Side-chain changes in a minibinder against a Sulfurospirillum periplasmic protein

A glutamate stood out on the target, a periplasmic protein from Sulfurospirillum. It projected from a β-strand, and tyrosines and leucines of an 82-residue minibinder gathered around its charged side chain. All structures and binding effects described here were computed, and none was measured.

The target sequence, possibly one domain of the protein, was: MKKLLILVGLLTSMYAIPPCELPDEKVCMYLYKGGMNAEIIITNLSTDTVLVTYASASLDGNSKTIRNLKLSSGQTFTMLQSRYKTYDQKPYYHINSFEYKALK

The starting binder was: GRKIISLRVPKTLREGWRIVSAAYADDDGQRYNLRIFAKDLAEIASDIRELLDQSGASVEIRRYKEDEDYDYYEVTVDDDDQ

Structure prediction before any mutation:
Amino acid sequence: MKKLLILVGLLTSMYAIPPCELPDEKVCMYLYKGGMNAEIIITNLSTDTVLVTYASASLDGNSKTIRNLKLSSGQTFTMLQSRYKTYDQKPYYHINSFEYKALK
Amino acid sequence: GRKIISLRVPKTLREGWRIVSAAYADDDGQRYNLRIFAKDLAEIASDIRELLDQSGASVEIRRYKEDEDYDYYEVTVDDDDQ
């Protein structure tokens, strides 16, 4: 069970995880849309722990600002989330900006 | 104070936005990385002021280089109270 779940998780992660938008980007913020769920996500793909000093976005009329979010290497954080009645509803979203620094 | 921010602005849009890469260092040499989702330079300047919490700061933007994919700018943010 645990070995199979790890393998499936790795394959699903490699196949289903969108890359960061920029080729050099190790810390990124993006919209994930899966089925009837949408999320604004911050992901740290770097080898460092990072401090997200500022992040600002909106999703379906809900705005949020986050300050001083610590993300370990490989950690993902869901900043905003919406659920829909049908799978073909499109999220209305905007990512404004974010700032981060590496921690040792 | 005064901050100098380097910008790399893509010439193309992705899903209606330019994803701008920016960086600066503070007085102690700590580097900060920024990502700004904007359509034009006016929005970039506005987002920088908001991110730095310096709505009254003067912002000067100078393009110093370009290549096939990017425009490169130096942004000077000057707040007399800093």

That glutamate was Glu99. The binder's third strand paired with the strand carrying it, with backbone hydrogen bonds from binder Asn33, Arg35 and Phe37 to target Tyr100, Phe98 and Asn96, respectively. A loop, the second strand and the first helix of the binder supplied further contacts. Each design was built from and compared with the best so far, called the reference, which initially was the starting binder.

The first design combined Y32N and F37M in the third strand and scored far below the reference. Binder Tyr32 had rested against target Glu99 and Lys101, and Phe37 against target Ile95, Asn96 and Phe98. The variant could not be placed reliably on the target. Lost aromatic packing was a plausible cause, but neither mutation could be blamed individually.

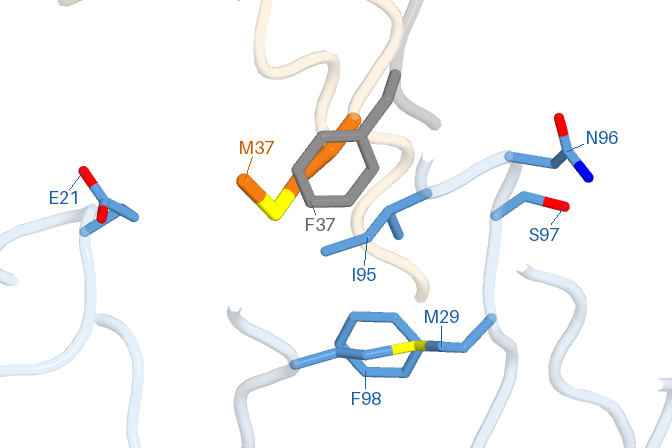
F37M overlaid on the earlier pose, with the old side chain gray, the new one orange, and target Glu21, Met29, Ile95, Asn96, Ser97 and Phe98 blue. Throughout, dashed lines are the polar contacts of just the one model drawn; a bond that most other predictions lack is treated as absent in the text.

R35E with F37I, on the same strand, was predicted to be strongly deleterious. Binder Arg35 had formed a salt bridge with target Glu25, so a glutamate there could have turned attraction into repulsion, while isoleucine removed the ring at position 37. No dependable complex emerged, and the two effects could not be separated.

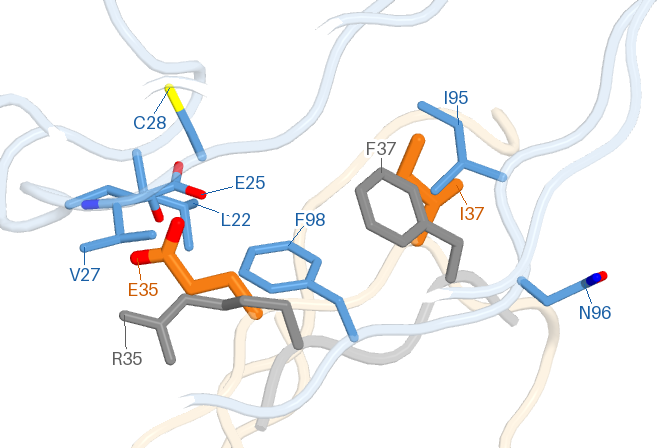
R35E and F37I overlaid on the earlier pose, near target Leu22, Glu25, Ile95, Asn96 and Phe98.

Q30E together with N33E was also far inferior by the score. These third-strand positions had lain against target Lys101 and Tyr100, respectively. A glutamate near a lysine might seem attractive, yet the binder's position became uncertain, and the earlier contacts did not reveal which mutation was responsible.

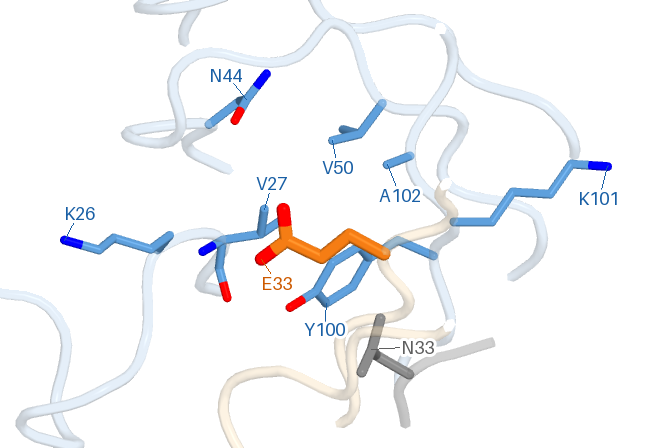
N33E overlaid on the earlier pose, with target residues including Lys26, Tyr100, Lys101 and Ala102.

E50Y, in the first helix, scored below the reference. Binder Glu50 had only grazed target Tyr54, and the tyrosine found no consistent partner. Elsewhere, binder Arg35 lost its salt bridge to target Glu25, and binder Leu51 its contact with target Glu99, suggesting that the larger residue altered how the binder sat.

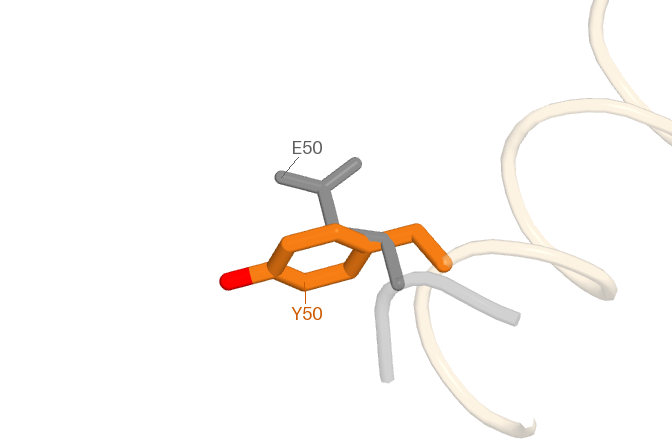
E50Y with the old binder overlaid on the new pose, and no target residue near enough to draw.

Y32Q on its own was predicted to be highly deleterious. With glutamine replacing the ring that had lain across target Glu99 and Lys101, the binder had no trustworthy placement. Both target side chains have methylene groups beneath their charges, and a flat aromatic face probably covered these better than a flexible amide.

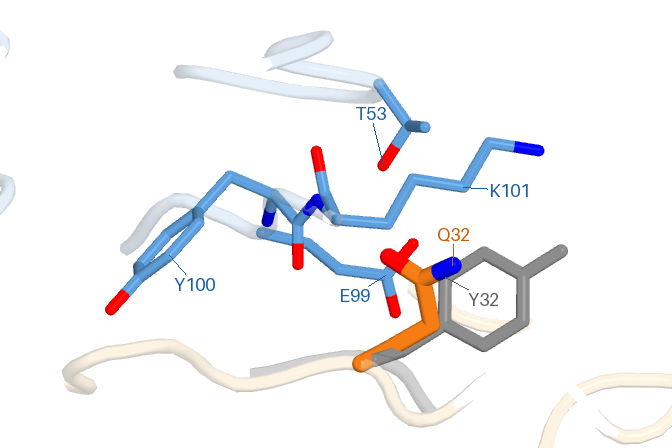
Y32Q overlaid on the earlier pose, beside target Thr53, Glu99, Tyr100 and Lys101.

The neighboring mutation N33I scored far below the reference. Binder Asn33 had touched target Tyr100 and paired with its backbone, whereas the variant's arrangement was uncertain. Isoleucine generally suits strands and can make the same backbone bond, so the contacts offered no clear explanation.

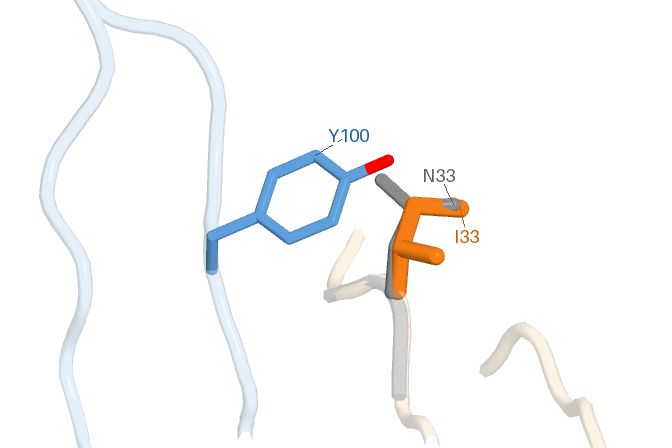
N33I beside target Tyr100.

R14K, in the binder's loop, was predicted to be beneficial, and this design became the reference. Arg14 had made a salt bridge with target Glu21, while the shorter lysine kept the positive charge but only brushed that residue. The contacts did not explain the gain, which came despite the loss of a salt bridge.

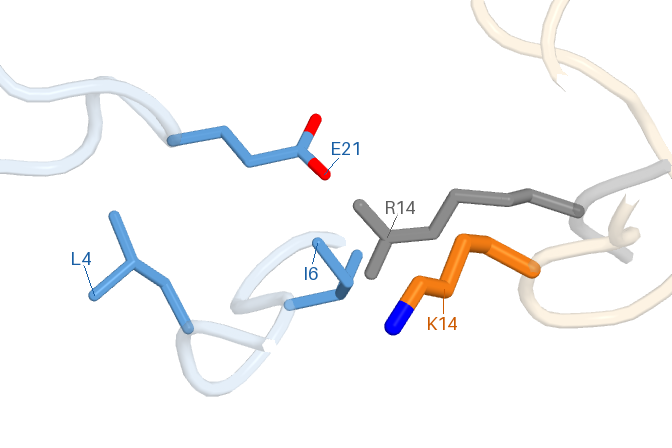
R14K with target Leu4, Ile6 and Glu21.

With Lys14 carried forward, F37Y was far inferior by the score. Binder Phe37 had nestled against target Ile95, Asn96 and Phe98, and adding a hydroxyl left the complex without a reliable geometry. Burying a polar group can be costly, but so uncertain a structure could not establish that as the cause.

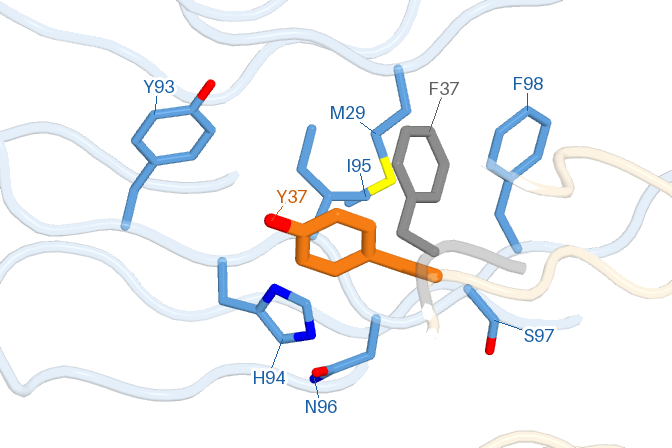
F37Y overlaid on the earlier pose, with target Met29 and the stretch from Tyr93 to Phe98.

K14R combined with F37Y was predicted to be neutral, and the reference stayed. The restored Arg14 regained its salt bridge to target Glu21. Binder Tyr37 now reproduced the phenylalanine's packing and its backbone bond to target Asn96. Tyrosine could therefore fit, and its effect appeared to depend on the rest of the binder.

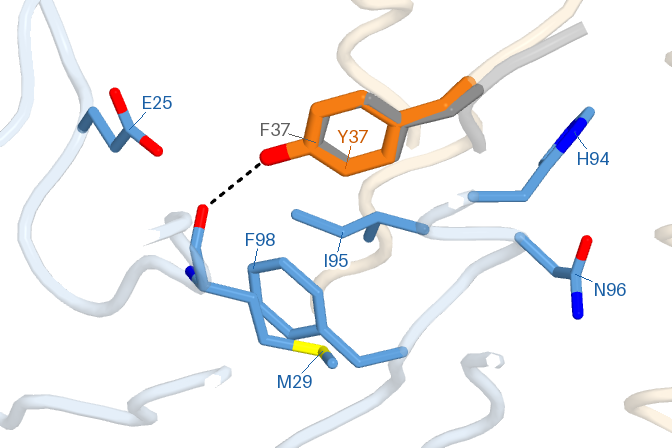
F37Y with target Glu25, Met29, His94, Ile95, Asn96 and Phe98.

F37Y paired with the helix mutation L51I scored above the reference, and both were carried forward. Binder Tyr37 kept its contacts with target Ile95 and Asn96 but left Phe98. Ile51 retained leucine's packing against target Tyr54 and Glu99, added Ser97, and hydrogen-bonded through its backbone to target Arg67. Binder Glu50 also settled against Tyr54 and made its own backbone bond to Arg67. Only L51I separated this design from F37Y alone, so it accounted for that recovery, perhaps because the β-branched side chain seated the helix better.

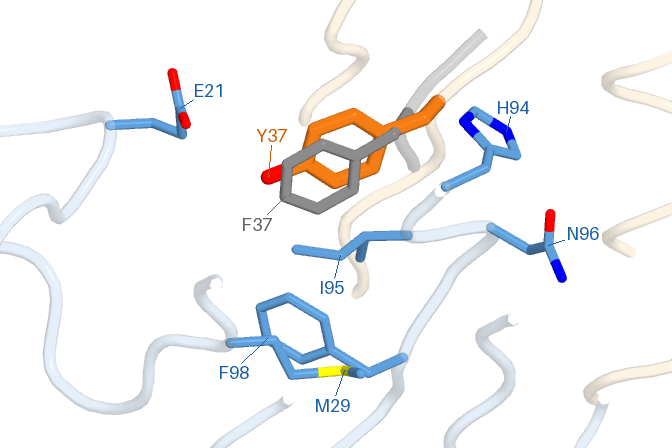
F37Y with target Glu21, Met29, His94, Ile95, Asn96 and Phe98.

W17R, in the loop, was superior by the score and gave the next reference. Binder Trp17 had simply leaned on target His94. Arginine preserved that contact and added hydrogen bonds to His94 and the backbone of target Ile95, while binder Arg35 gained packing against target Leu22. A long side chain tipped with hydrogen-bond donors seemed to suit this polar spot better than the indole.

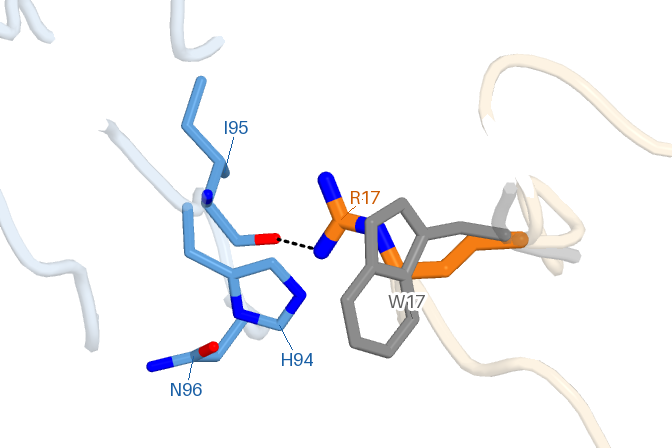
W17R with target His94, Ile95 and Asn96.

N33I, tried on this updated background, was predicted to be deleterious. Like asparagine, Ile33 touched target Tyr100 and paired with its backbone. Farther away, however, binder Arg17 lost its bond to target Ile95, and binder Ile51 its contact with target Ser97. Isoleucine had now been unfavorable in both backgrounds, possibly by disturbing the fit beyond its own position.

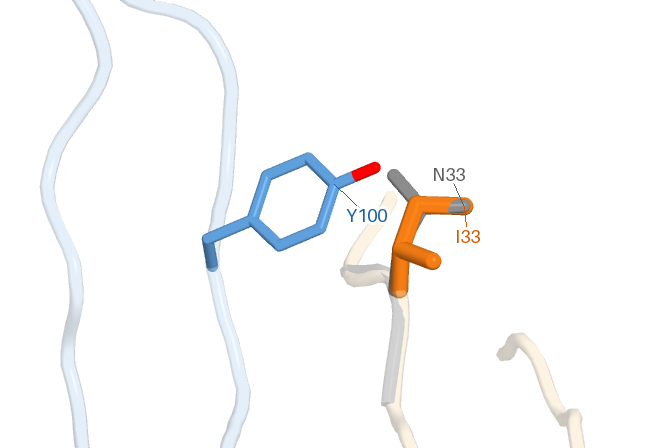
N33I next to target Tyr100.

In the helix, I51F scored far below the reference. Phenylalanine still reached target Tyr54 and Glu99 but gave up the Ser97 contact and the bond to Arg67. Binder Arg35, Tyr37 and Glu50 also lost their packing against target Leu22, Asn96 and Tyr54, respectively. A new salt bridge from binder Arg8 to target Asp24 and closer contact between binder Lys14 and target Glu21 did not compensate. The rigid ring was probably too bulky and shifted the binder.

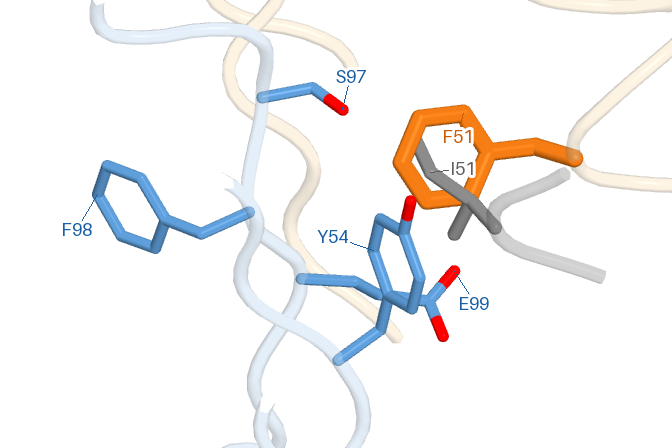
I51F with target Tyr54, Ser97, Phe98 and Glu99.

R35P, within the pairing strand, was predicted to be severely deleterious. Binder Arg35 had lain against target Leu22, Glu25 and Phe98, with a salt bridge to Glu25 and backbone pairing to Phe98. The variant could not be positioned with confidence. Proline lacks both the charge and the backbone amide hydrogen, so it likely disrupted side-chain contacts and strand pairing together.

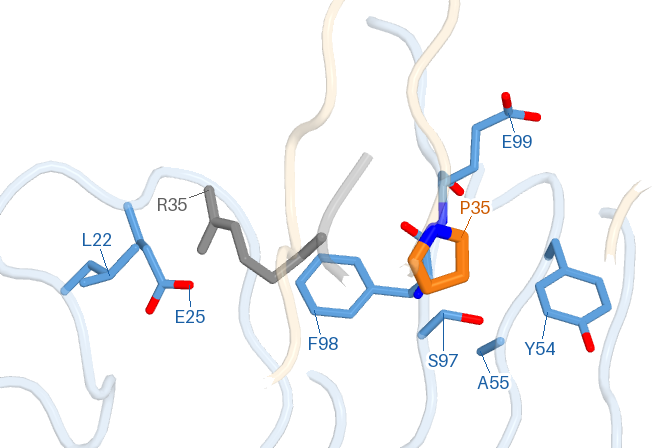
R35P overlaid on the earlier pose, with target residues including Leu22, Glu25, Ser97, Phe98 and Glu99.

I51M was inferior by the score. Methionine maintained the helix's contacts with target Tyr54 and Ser97 and its backbone bond to target Arg67, but it no longer packed against Glu99. An unbranched, flexible chain apparently filled this space less well than compact isoleucine.

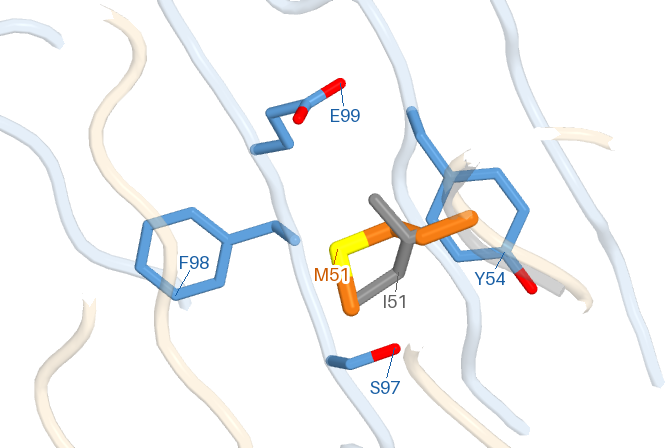
I51M with target Tyr54, Ser97, Phe98 and Glu99.

N33H scored about level with the reference and was not kept. Histidine made the same packing contact and backbone bond with target Tyr100 as asparagine. Both side chains are polar and unbranched at the β-carbon, which may explain why they fared better than isoleucine.

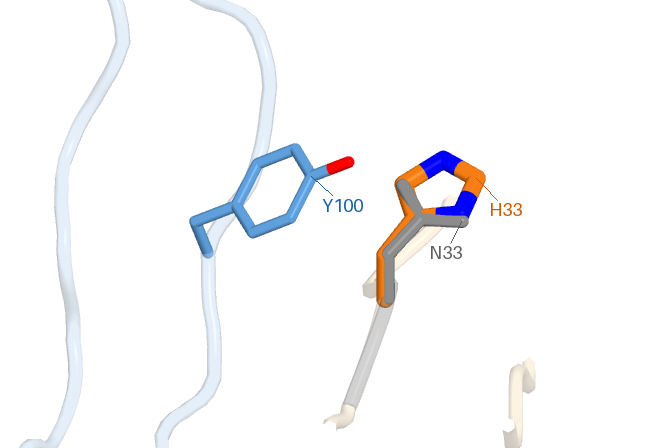
N33H beside target Tyr100.

The best design overall was thus the one carrying R14K, W17R, F37Y and L51I. It scored far above the starting binder, and its interface was predicted with confidence.

Its sequence was: GRKIISLRVPKTLKEGRRIVSAAYADDDGQRYNLRIYAKDLAEIASDIREILDQSGASVEIRRYKEDEDYDYYEVTVDDDDQ

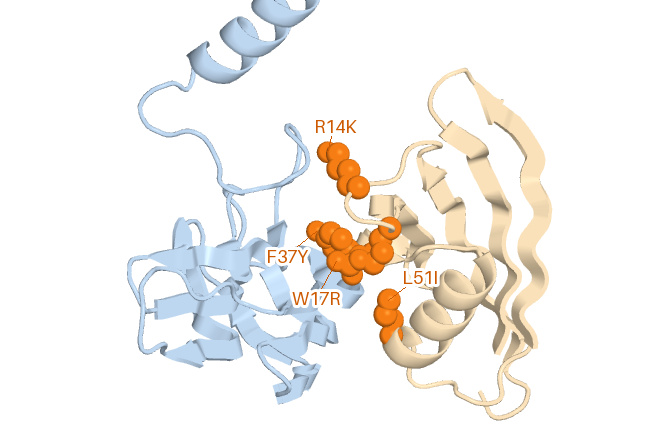
The whole final complex, with the target pale blue, the binder pale orange, and side chains that differ from the start as orange spheres.

For this target, the predictions favored a binder strand paired with the backbone of target Asn96, Phe98 and Tyr100. Along that binder strand they favored tyrosine at 32 over target Glu99 and Lys101, asparagine or histidine at 33, and arginine at 35 facing target Glu25. Position 37 was aromatic in every reference, although tyrosine there depended on context and nonaromatic residues were tried only alongside other mutations.

Around the strand, the predictions favored a compact, branched hydrophobic residue at binder position 51, with isoleucine fitting against target Tyr54, Ser97 and Glu99. In the loop they favored arginine at 17, offering hydrogen bonds to target His94 and Ile95, and lysine at 14 in the Phe37 background, for reasons the contacts left open. The changes to avoid, by these predictions, were glutamine at 32, isoleucine at 33, proline at 35, tyrosine at 50, and a bulky ring or flexible methionine at 51. New acidic residues in the pairing strand also called for caution, though that evidence came only from combined mutations.